Target, a DUF4160 domain-containing protein from Gammaproteobacteria: MPASIVSPPVFLSSAMVALVQWLHYTVPMPTISRLQNCTITMYAADHQPPHFHVRMRDGREALIVIDTLSVLSGSIKPRELAEALAWAGANIPTLTAKWQELNP

Starting nanobody (VHH), numbered sequentially along the chain: QVQLVQSGGGLVQAGGSLRLSCAASVRDAIILVMGWYRQAPGKQRELVADINFIGNTDYADSGKGRFTISRDNAKNTVYLQMNRLKPEDTAVYYCHAIVFGDGLSDAWGQGTQVTVSS

The predicted pose of the binder on its target:
Amino acid sequence: MPASIVSPPVFLSSAMVALVQWLHYTVPMPTISRLQNCTITMYAADHQPPHFHVRMRDGREALIVIDTLSVLSGSIKPRELAEALAWAGANIPTLTAKWQELNP
Amino acid sequence: QVQLVQSGGGLVQAGGSLRLSCAASVRDAIILVMGWYRQAPGKQRELVADINFIGNTDYADSGKGRFTISRDNAKNTVYLQMNRLKPEDTAVYYCHAIVFGDGLSDAWGQGTQVTVSS
């Protein structure tokens, strides 16, 4: 399966919702960047607003809004997010383009 | 790249309050996190509180509910308001920053003594 998902997330039918959920289970999680202490990932057919996931090696996760870099959810400590926020600040266009690819 | 200059501190009676300030002077770098550590004689340096550039905070249990970290982005300055001080809060307090320039690195302030008399 190619990494692209073309279904619009806002108005998905029940069958399209099931397909998107199946694709999340059957394809690897898209990794945007692998950093020293965390990974930056992004899901297809994800909820608004445009965001990415910071995933720590211990499984803790934070959702970060792309255009503001604010924490949407998650409890990762300020010191632990530093690397991810540094990378994201230098890579906003990459994150924006990837969001559009995965969530048309 | 970054220098941290602390102010505040001193001697206060138990139950009193102090406000610590730390101003960052930055060249060719971004300050991602600023905060405060403290070190009492014979003990390891420990986190007190920190805050990142988007406003998320973390507090050590020892000061939770009594200490408040805040920042003024326009001045690159963080403040630690310490209320209901106890003799156990006596320590040298160090401003700390995580800085992104050519890579990630740390910066430390010079330290300031806080002494809480019983």

The site on the target comprised a mostly loop-like stretch from Leu69 to Lys77 and the helix that follows, from Pro78 to Ala86. Nothing was measured at the bench; all structures and effects on binding were computed. The starting nanobody, which the model could not place reliably on the target, served as the first reference. Each mutant was built on the reference, the best design up to that point, and substitutions always refer to the nanobody.

The mutant Asp106 to Glu, in CDR3, was predicted to lower affinity. The substitution kept the negative charge and added one methylene. Neither design settled into a dependable binding mode, so there were no contacts to explain the difference. Asp106 was retained.

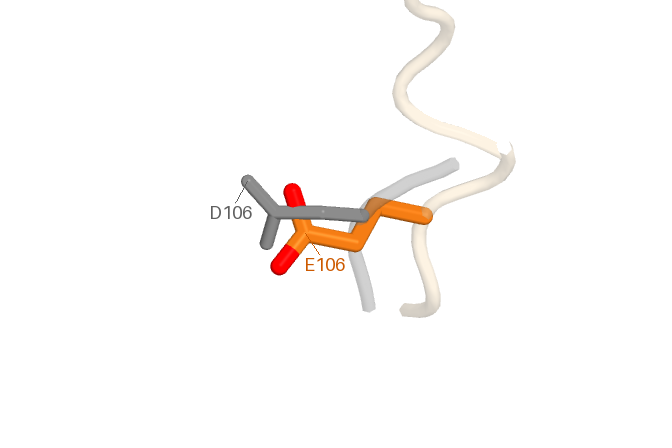
Asp106 to Glu, with the old side chain in gray and the new one in orange; target residues, blue in these close-ups, are too distant to appear. Dashes in these pictures mark polar contacts in a single prediction; the discussion ignores those that don't recur across predictions.

Predicted binding under Asn52 to Leu, in CDR2, was improved. With Asn the complex had been ill defined, whereas Leu52 rested against Pro78 and Leu85 of the target helix. Both offer nonpolar surfaces, which a leucine can probably cover without the cost of stripping water from an amide. This mutant became the reference.

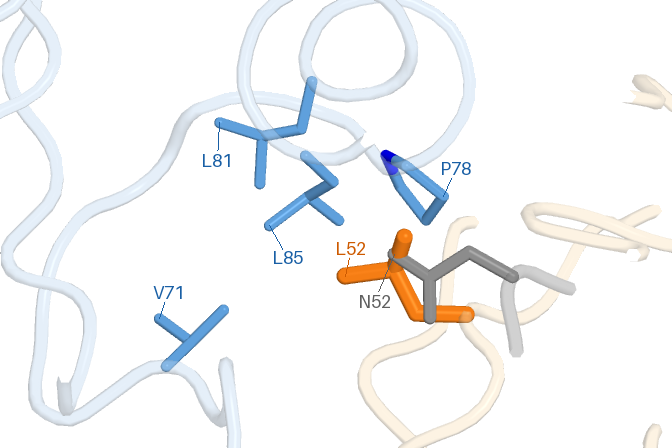
Asn52 to Leu, with target residues Val71, Pro78, Leu81 and Leu85.

The CDR3 mutant Leu104 to Phe was set against the new reference, and its modelled binding was far inferior. Leu104 had lain against the target's Ala82 and Glu83; with Phe, the nanobody no longer had a well-defined position. The larger, rigid ring may have been hard to accommodate so close to the helix. Leu104 stayed.

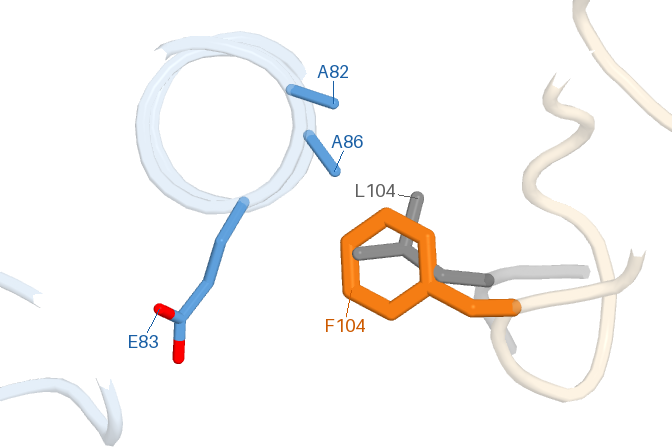
Leu104 to Phe, with target residues Ala82, Glu83 and Ala86.

For Ile98 to Val, also in CDR3, the computed verdict was strongly unfavorable. Ile98 had contacted Arg79 and Ala82 of the target, and the mutant could not be placed with confidence. Valine is just one carbon smaller, which suggested that the full reach of isoleucine was needed to meet the small alanine side chain. The substitution was dropped.

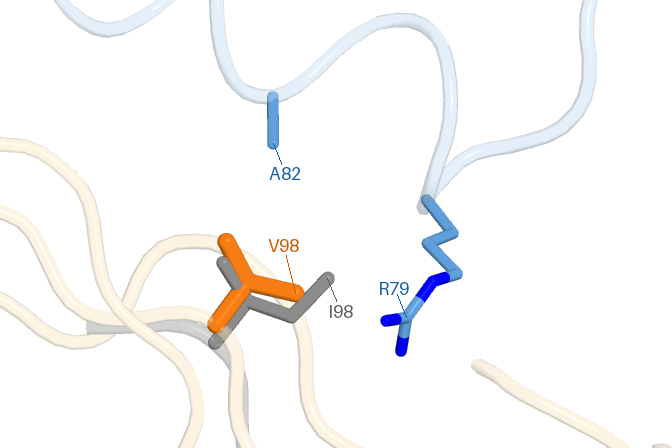
Ile98 to Val, with target residues Arg79 and Ala82.

The CDR2 mutant Asp50 to Ala was predicted to lower affinity sharply. Asp50 had sat against the target's Pro78 and formed a salt bridge with Arg79. Alanine cannot pair with arginine, and the modelled complex became uncertain, so this charge pair probably helped anchor the nanobody at the start of the helix. Asp50 was kept.

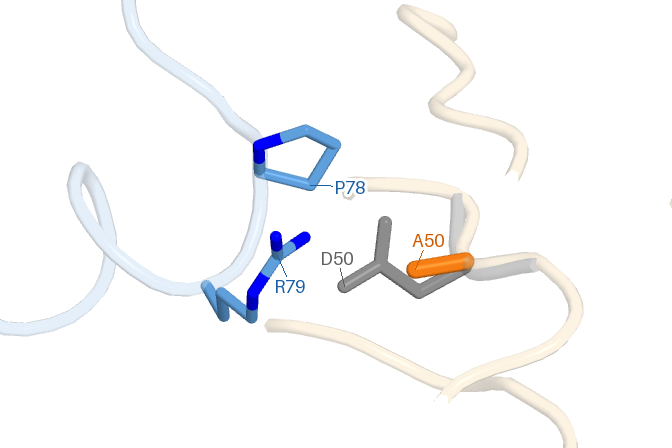
Asp50 to Ala, with the mutant laid onto the earlier design's pose beside target residues Pro78 and Arg79.

Modelled binding under Val33 to Leu, in CDR1, was severely impaired. Val33 had fitted against the target's Pro78 and Arg79, while the Leu mutant gave no reliable arrangement. Leucine is longer and branches farther from the backbone, so it may have crowded a spot suited to a compact side chain. The reference was unchanged.

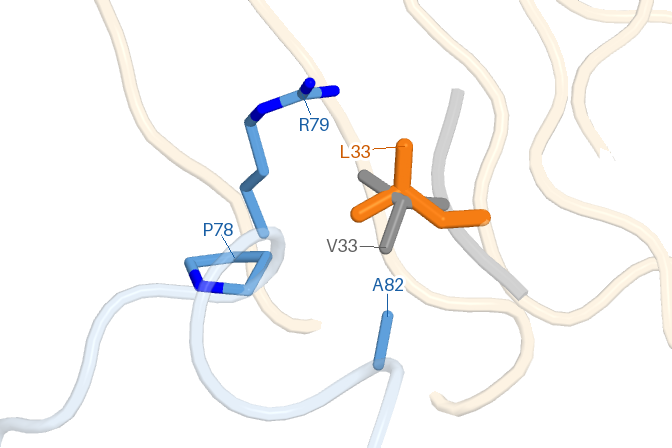
Val33 to Leu, with target residues Pro78, Arg79 and Ala82.

When the CDR2 mutant Asn56 to Gln was compared with the reference, its predicted binding was far weaker. Asn56 had touched Val71 in the target loop, and with Gln the binding mode was no longer clear. A longer, more flexible amide may have been a poor match for that nonpolar neighbor, although one lost contact hardly explained so large a drop. Gln was not adopted.

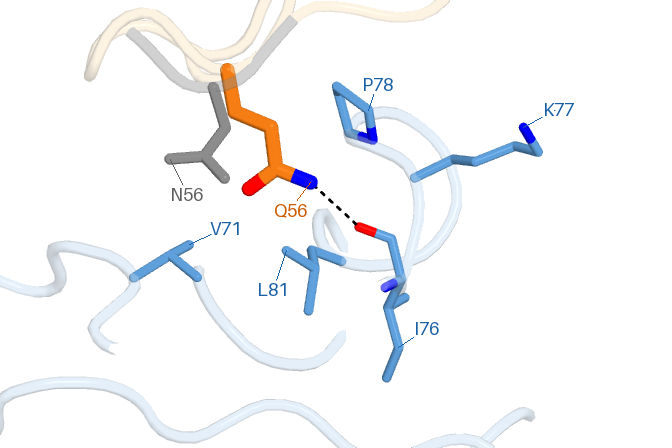
Asn56 to Gln, with target residues Val71, Ile76, Lys77, Pro78 and Leu81.

For Ile54 to Ser, in CDR2, the computed verdict was strongly favorable. Both side chains contacted the target's Ser70, but in the mutant the nanobody's neighboring Phe53 also reached Leu69. A small polar residue plausibly suited this part of the loop better than a bulky hydrophobic one and let CDR2 settle against it. The mutant, carrying Leu52 and Ser54, became the reference.

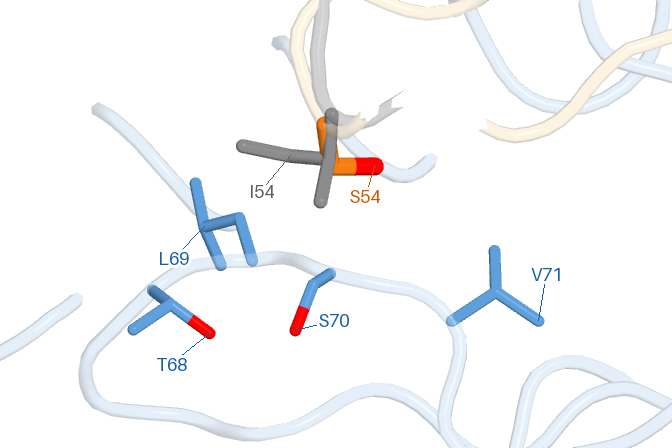
Ile54 to Ser, with target residues Thr68, Leu69, Ser70 and Val71.

A mutant combining Asp50 to Asn, Ile51 to Leu and Leu52 to Asp, all in CDR2, was predicted to lower affinity greatly. In the reference, Asp50 had paired with the target's Arg79, Ile51 had only grazed Pro78, and Leu52 had covered Pro78 and Leu85. The mutant had no dependable placement. It removed the charge from the salt bridge and introduced one beside a nonpolar patch; either could have hurt, but this mutant alone could not apportion the loss. None of the three was kept.

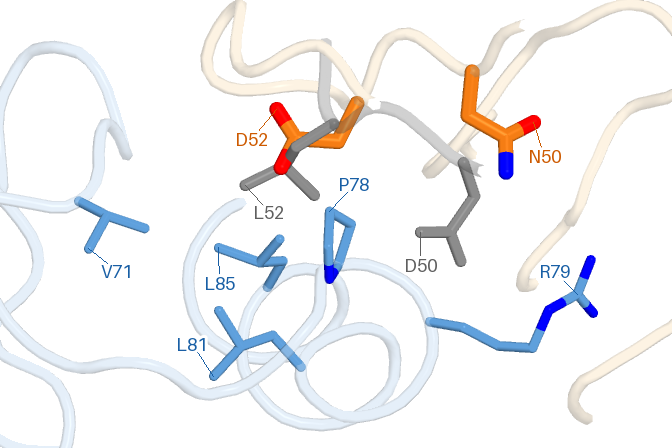
Leu52 to Asp and Asp50 to Asn, with target residues Val71, Pro78, Arg79, Leu81 and Leu85.

Predicted binding under Ile30 to Arg, in CDR1, was preserved. Ile30 had made no lasting contact with the target, and Arg30 merely brushed Gly89. The position seemed peripheral enough to accept a long, charged side chain without gaining from it. Ile30 remained.

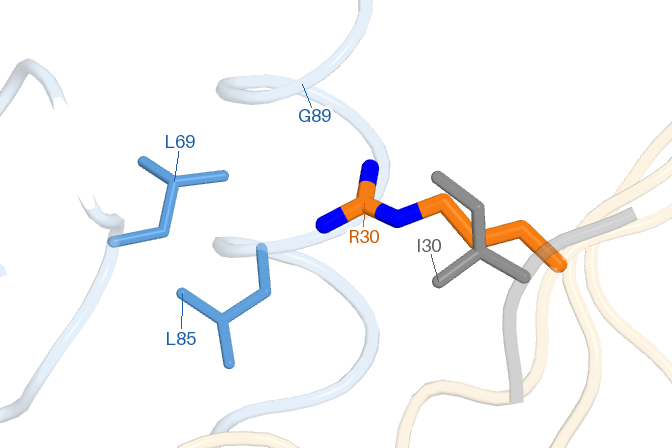
Ile30 to Arg, with target residues Leu69, Leu85 and Gly89.

The CDR3 mutant Ser105 to Glu was set against the reference, and its modelled binding was essentially indistinguishable. Neither residue engaged the target consistently, so the added negative charge apparently had nothing to pair with or repel. Ser105 was left in place.

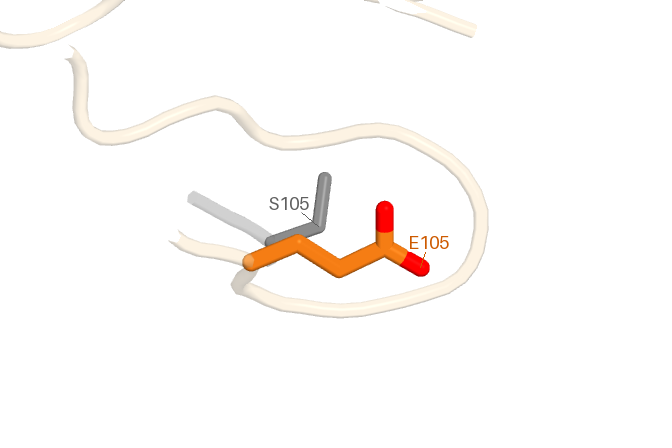
Ser105 to Glu, with no target residue near enough to be drawn.

For Phe53 to Ala, in CDR2, the computed verdict was neutral. The contact between the ring and the target's Leu69 disappeared, and Ala53 made no steady replacement. Elsewhere, the nanobody's Leu32 gained a contact with Leu85 while its Leu104 lost one with Ala86. The ring thus appeared dispensable, which made it an unlikely sole explanation for the earlier gain from Ser54. The reference kept Phe53.

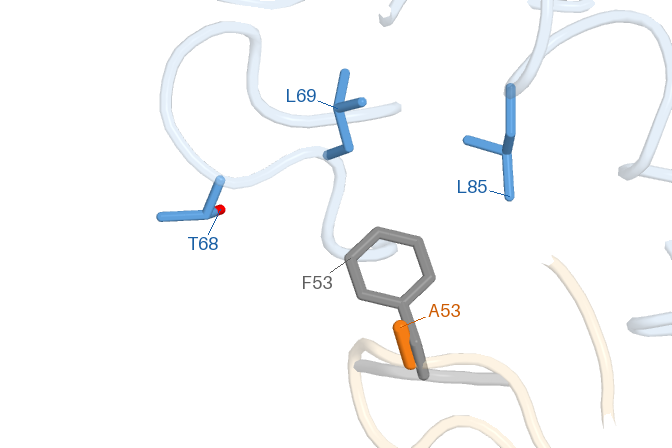
Phe53 to Ala, with target residues Thr68, Leu69 and Leu85.

The mutant Ser54 to Gly was predicted to lower affinity. Ser54 had rested on the target's Ser70, a contact that glycine did not maintain. Together with the Ile result, this suggested that the position needed a small side chain rather than none; glycine may also have loosened the CDR2 backbone. Ser54 was retained.

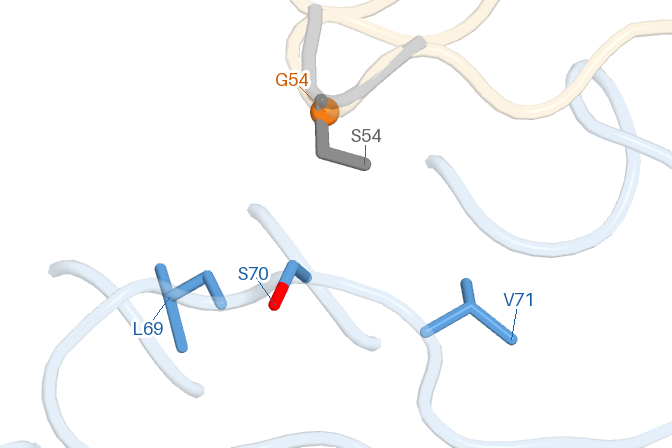
Ser54 to Gly, with target residues Leu69, Ser70 and Val71.

Modelled binding under Leu52 to Asp, this time alone, was severely impaired. Asp52 still touched the target's Pro78 but no longer met Leu85, which the nanobody's Phe53 contacted instead. Val33 also lost its contact with the target's Arg79, and Leu104 its contact with Ala82. A carboxylate is costly to bury against nonpolar groups, and both Asp and Asn had now fared worse here than Leu, pointing to a need for hydrophobic bulk. Leu52 stayed.

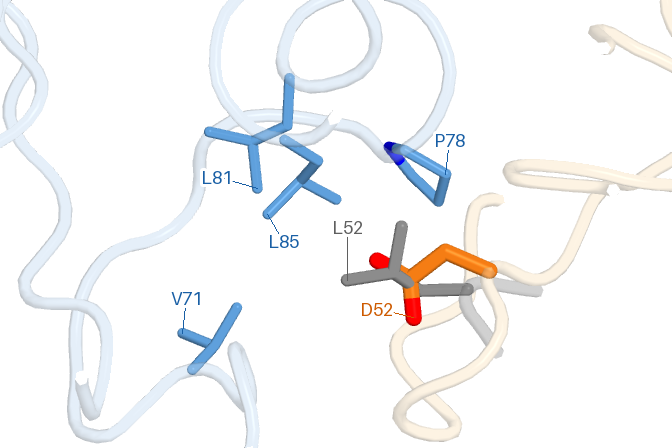
Leu52 to Asp, with target residues Val71, Pro78, Leu81 and Leu85.

When the mutant Phe53 to Pro was compared with the reference, its predicted binding was inferior. Position 53 lost its contact with the target's Leu69, and the nanobody's Leu104 parted from Ala86. Alanine had incurred the same losses without penalty, so they did not account for the result. Proline's restricted backbone and missing amide hydrogen may instead have disturbed the CDR2 turn. It was not carried forward.

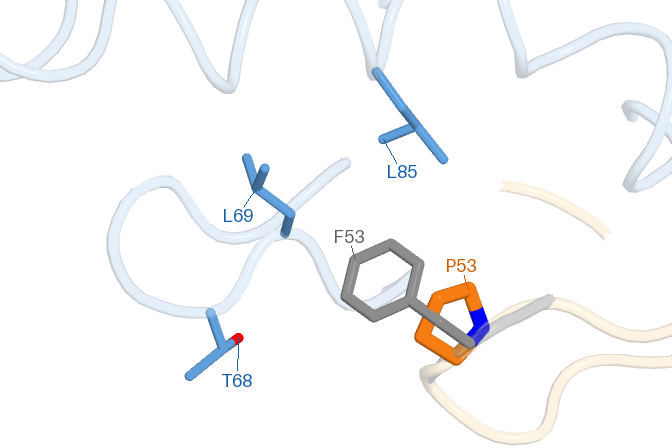
Phe53 to Pro, with target residues Thr68, Leu69 and Leu85.

For Leu32 to Ile, in CDR1, the computed verdict was neutral. Leu32 had lain on the target's Ala82 and Ala86; Ile32 kept both and added Leu85, while the adjacent Val33 lost touch with Arg79. Either isomer seemed able to cover this nonpolar face of the helix. Leu32 was kept.

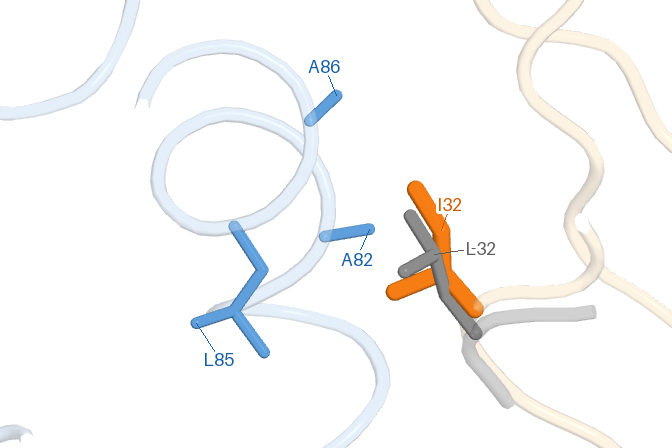
Leu32 to Ile, with target residues Ala82, Leu85 and Ala86.

A mutant combining Phe53 to Ala and Asn56 to Tyr in CDR2 with Asp102 to Arg in CDR3 was predicted to enhance affinity. Where Asn56 had touched only the target's Val71, Tyr56 spread over Val71, Ile76, Pro78 and Leu81 and hydrogen-bonded to the Ile76 backbone. The nanobody's Asp50 also gained a hydrogen bond to the backbone of Arg79. As in the single Ala53 mutant, the Leu69 contact vanished, Leu32 reached Leu85, and Leu104 lost Ala86. Position 102 had no steady target contact as Asp or Arg.

Tyr56 was a plausible source of the gain, since its ring offered a broad nonpolar surface that Asn and Gln lack. It was never tried alone, however, so the improvement belonged to the combination. All three substitutions entered the reference.

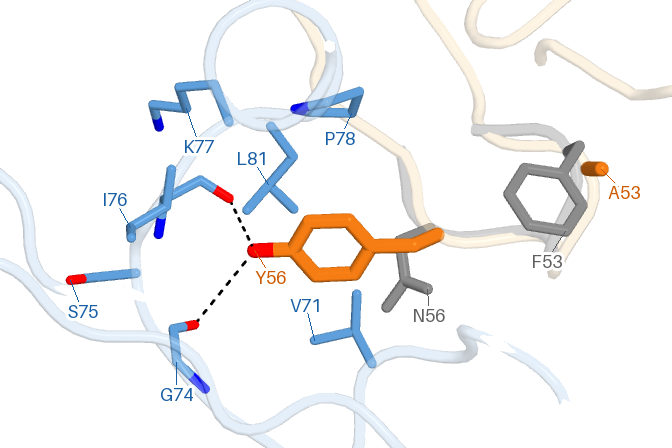
Asn56 to Tyr and Phe53 to Ala, with target residues Val71, Gly74, Ser75, Ile76, Lys77, Pro78 and Leu81.

That mutant was the best design overall, with a confidently modelled interface and far better predicted binding than the start. It carried Leu52, Ala53, Ser54, Tyr56 and Arg102.

Final nanobody: QVQLVQSGGGLVQAGGSLRLSCAASVRDAIILVMGWYRQAPGKQRELVADILASGYTDYADSGKGRFTISRDNAKNTVYLQMNRLKPEDTAVYYCHAIVFGRGLSDAWGQGTQVTVSS

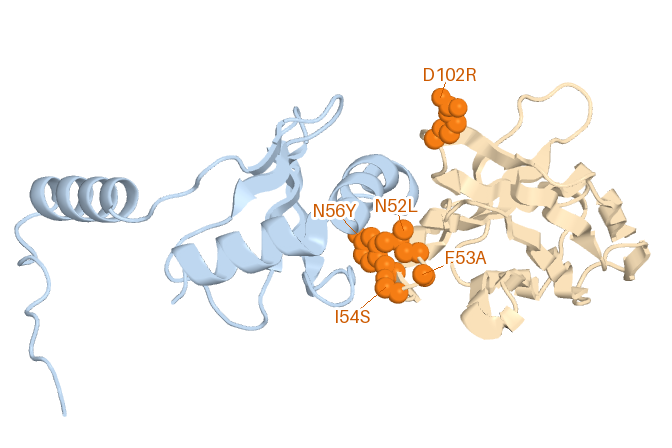
The final complex, with the target in pale blue, the nanobody in pale orange and side chains that differ from the start as orange spheres.

The predictions favored a binder that covered the nonpolar face of the target helix and answered the positive charges near its start. On the nanobody, that meant Leu52 against Pro78 and Leu85, and Leu or Ile at position 32 against Ala82 and Ala86. Size appeared to matter at Val33, against Pro78 and Arg79; at Ile98, against Arg79 and Ala82; and at Leu104, beside Glu83. The acidic Asp50 paired with the target's Arg79. In the final model, the nanobody's Asp58 also formed salt bridges with Lys77 and Arg79, and its Phe100 contacted Ala86, though neither position was varied.

Along the target loop, the predictions favored a small serine at position 54 beside Ser70 and, within the combination tried, a tyrosine at position 56 across Val71, Ile76, Pro78 and Leu81. Nanobody positions 30 and 105 tolerated the charges tried, and position 53 did not need a ring. The changes to avoid, by these predictions, were removing the Asp50 carboxylate, placing Asn or Asp at 52, enlarging Val33 or Leu104, shortening Ile98, and using Pro at 53, Ile or Gly at 54, or Gln at 56.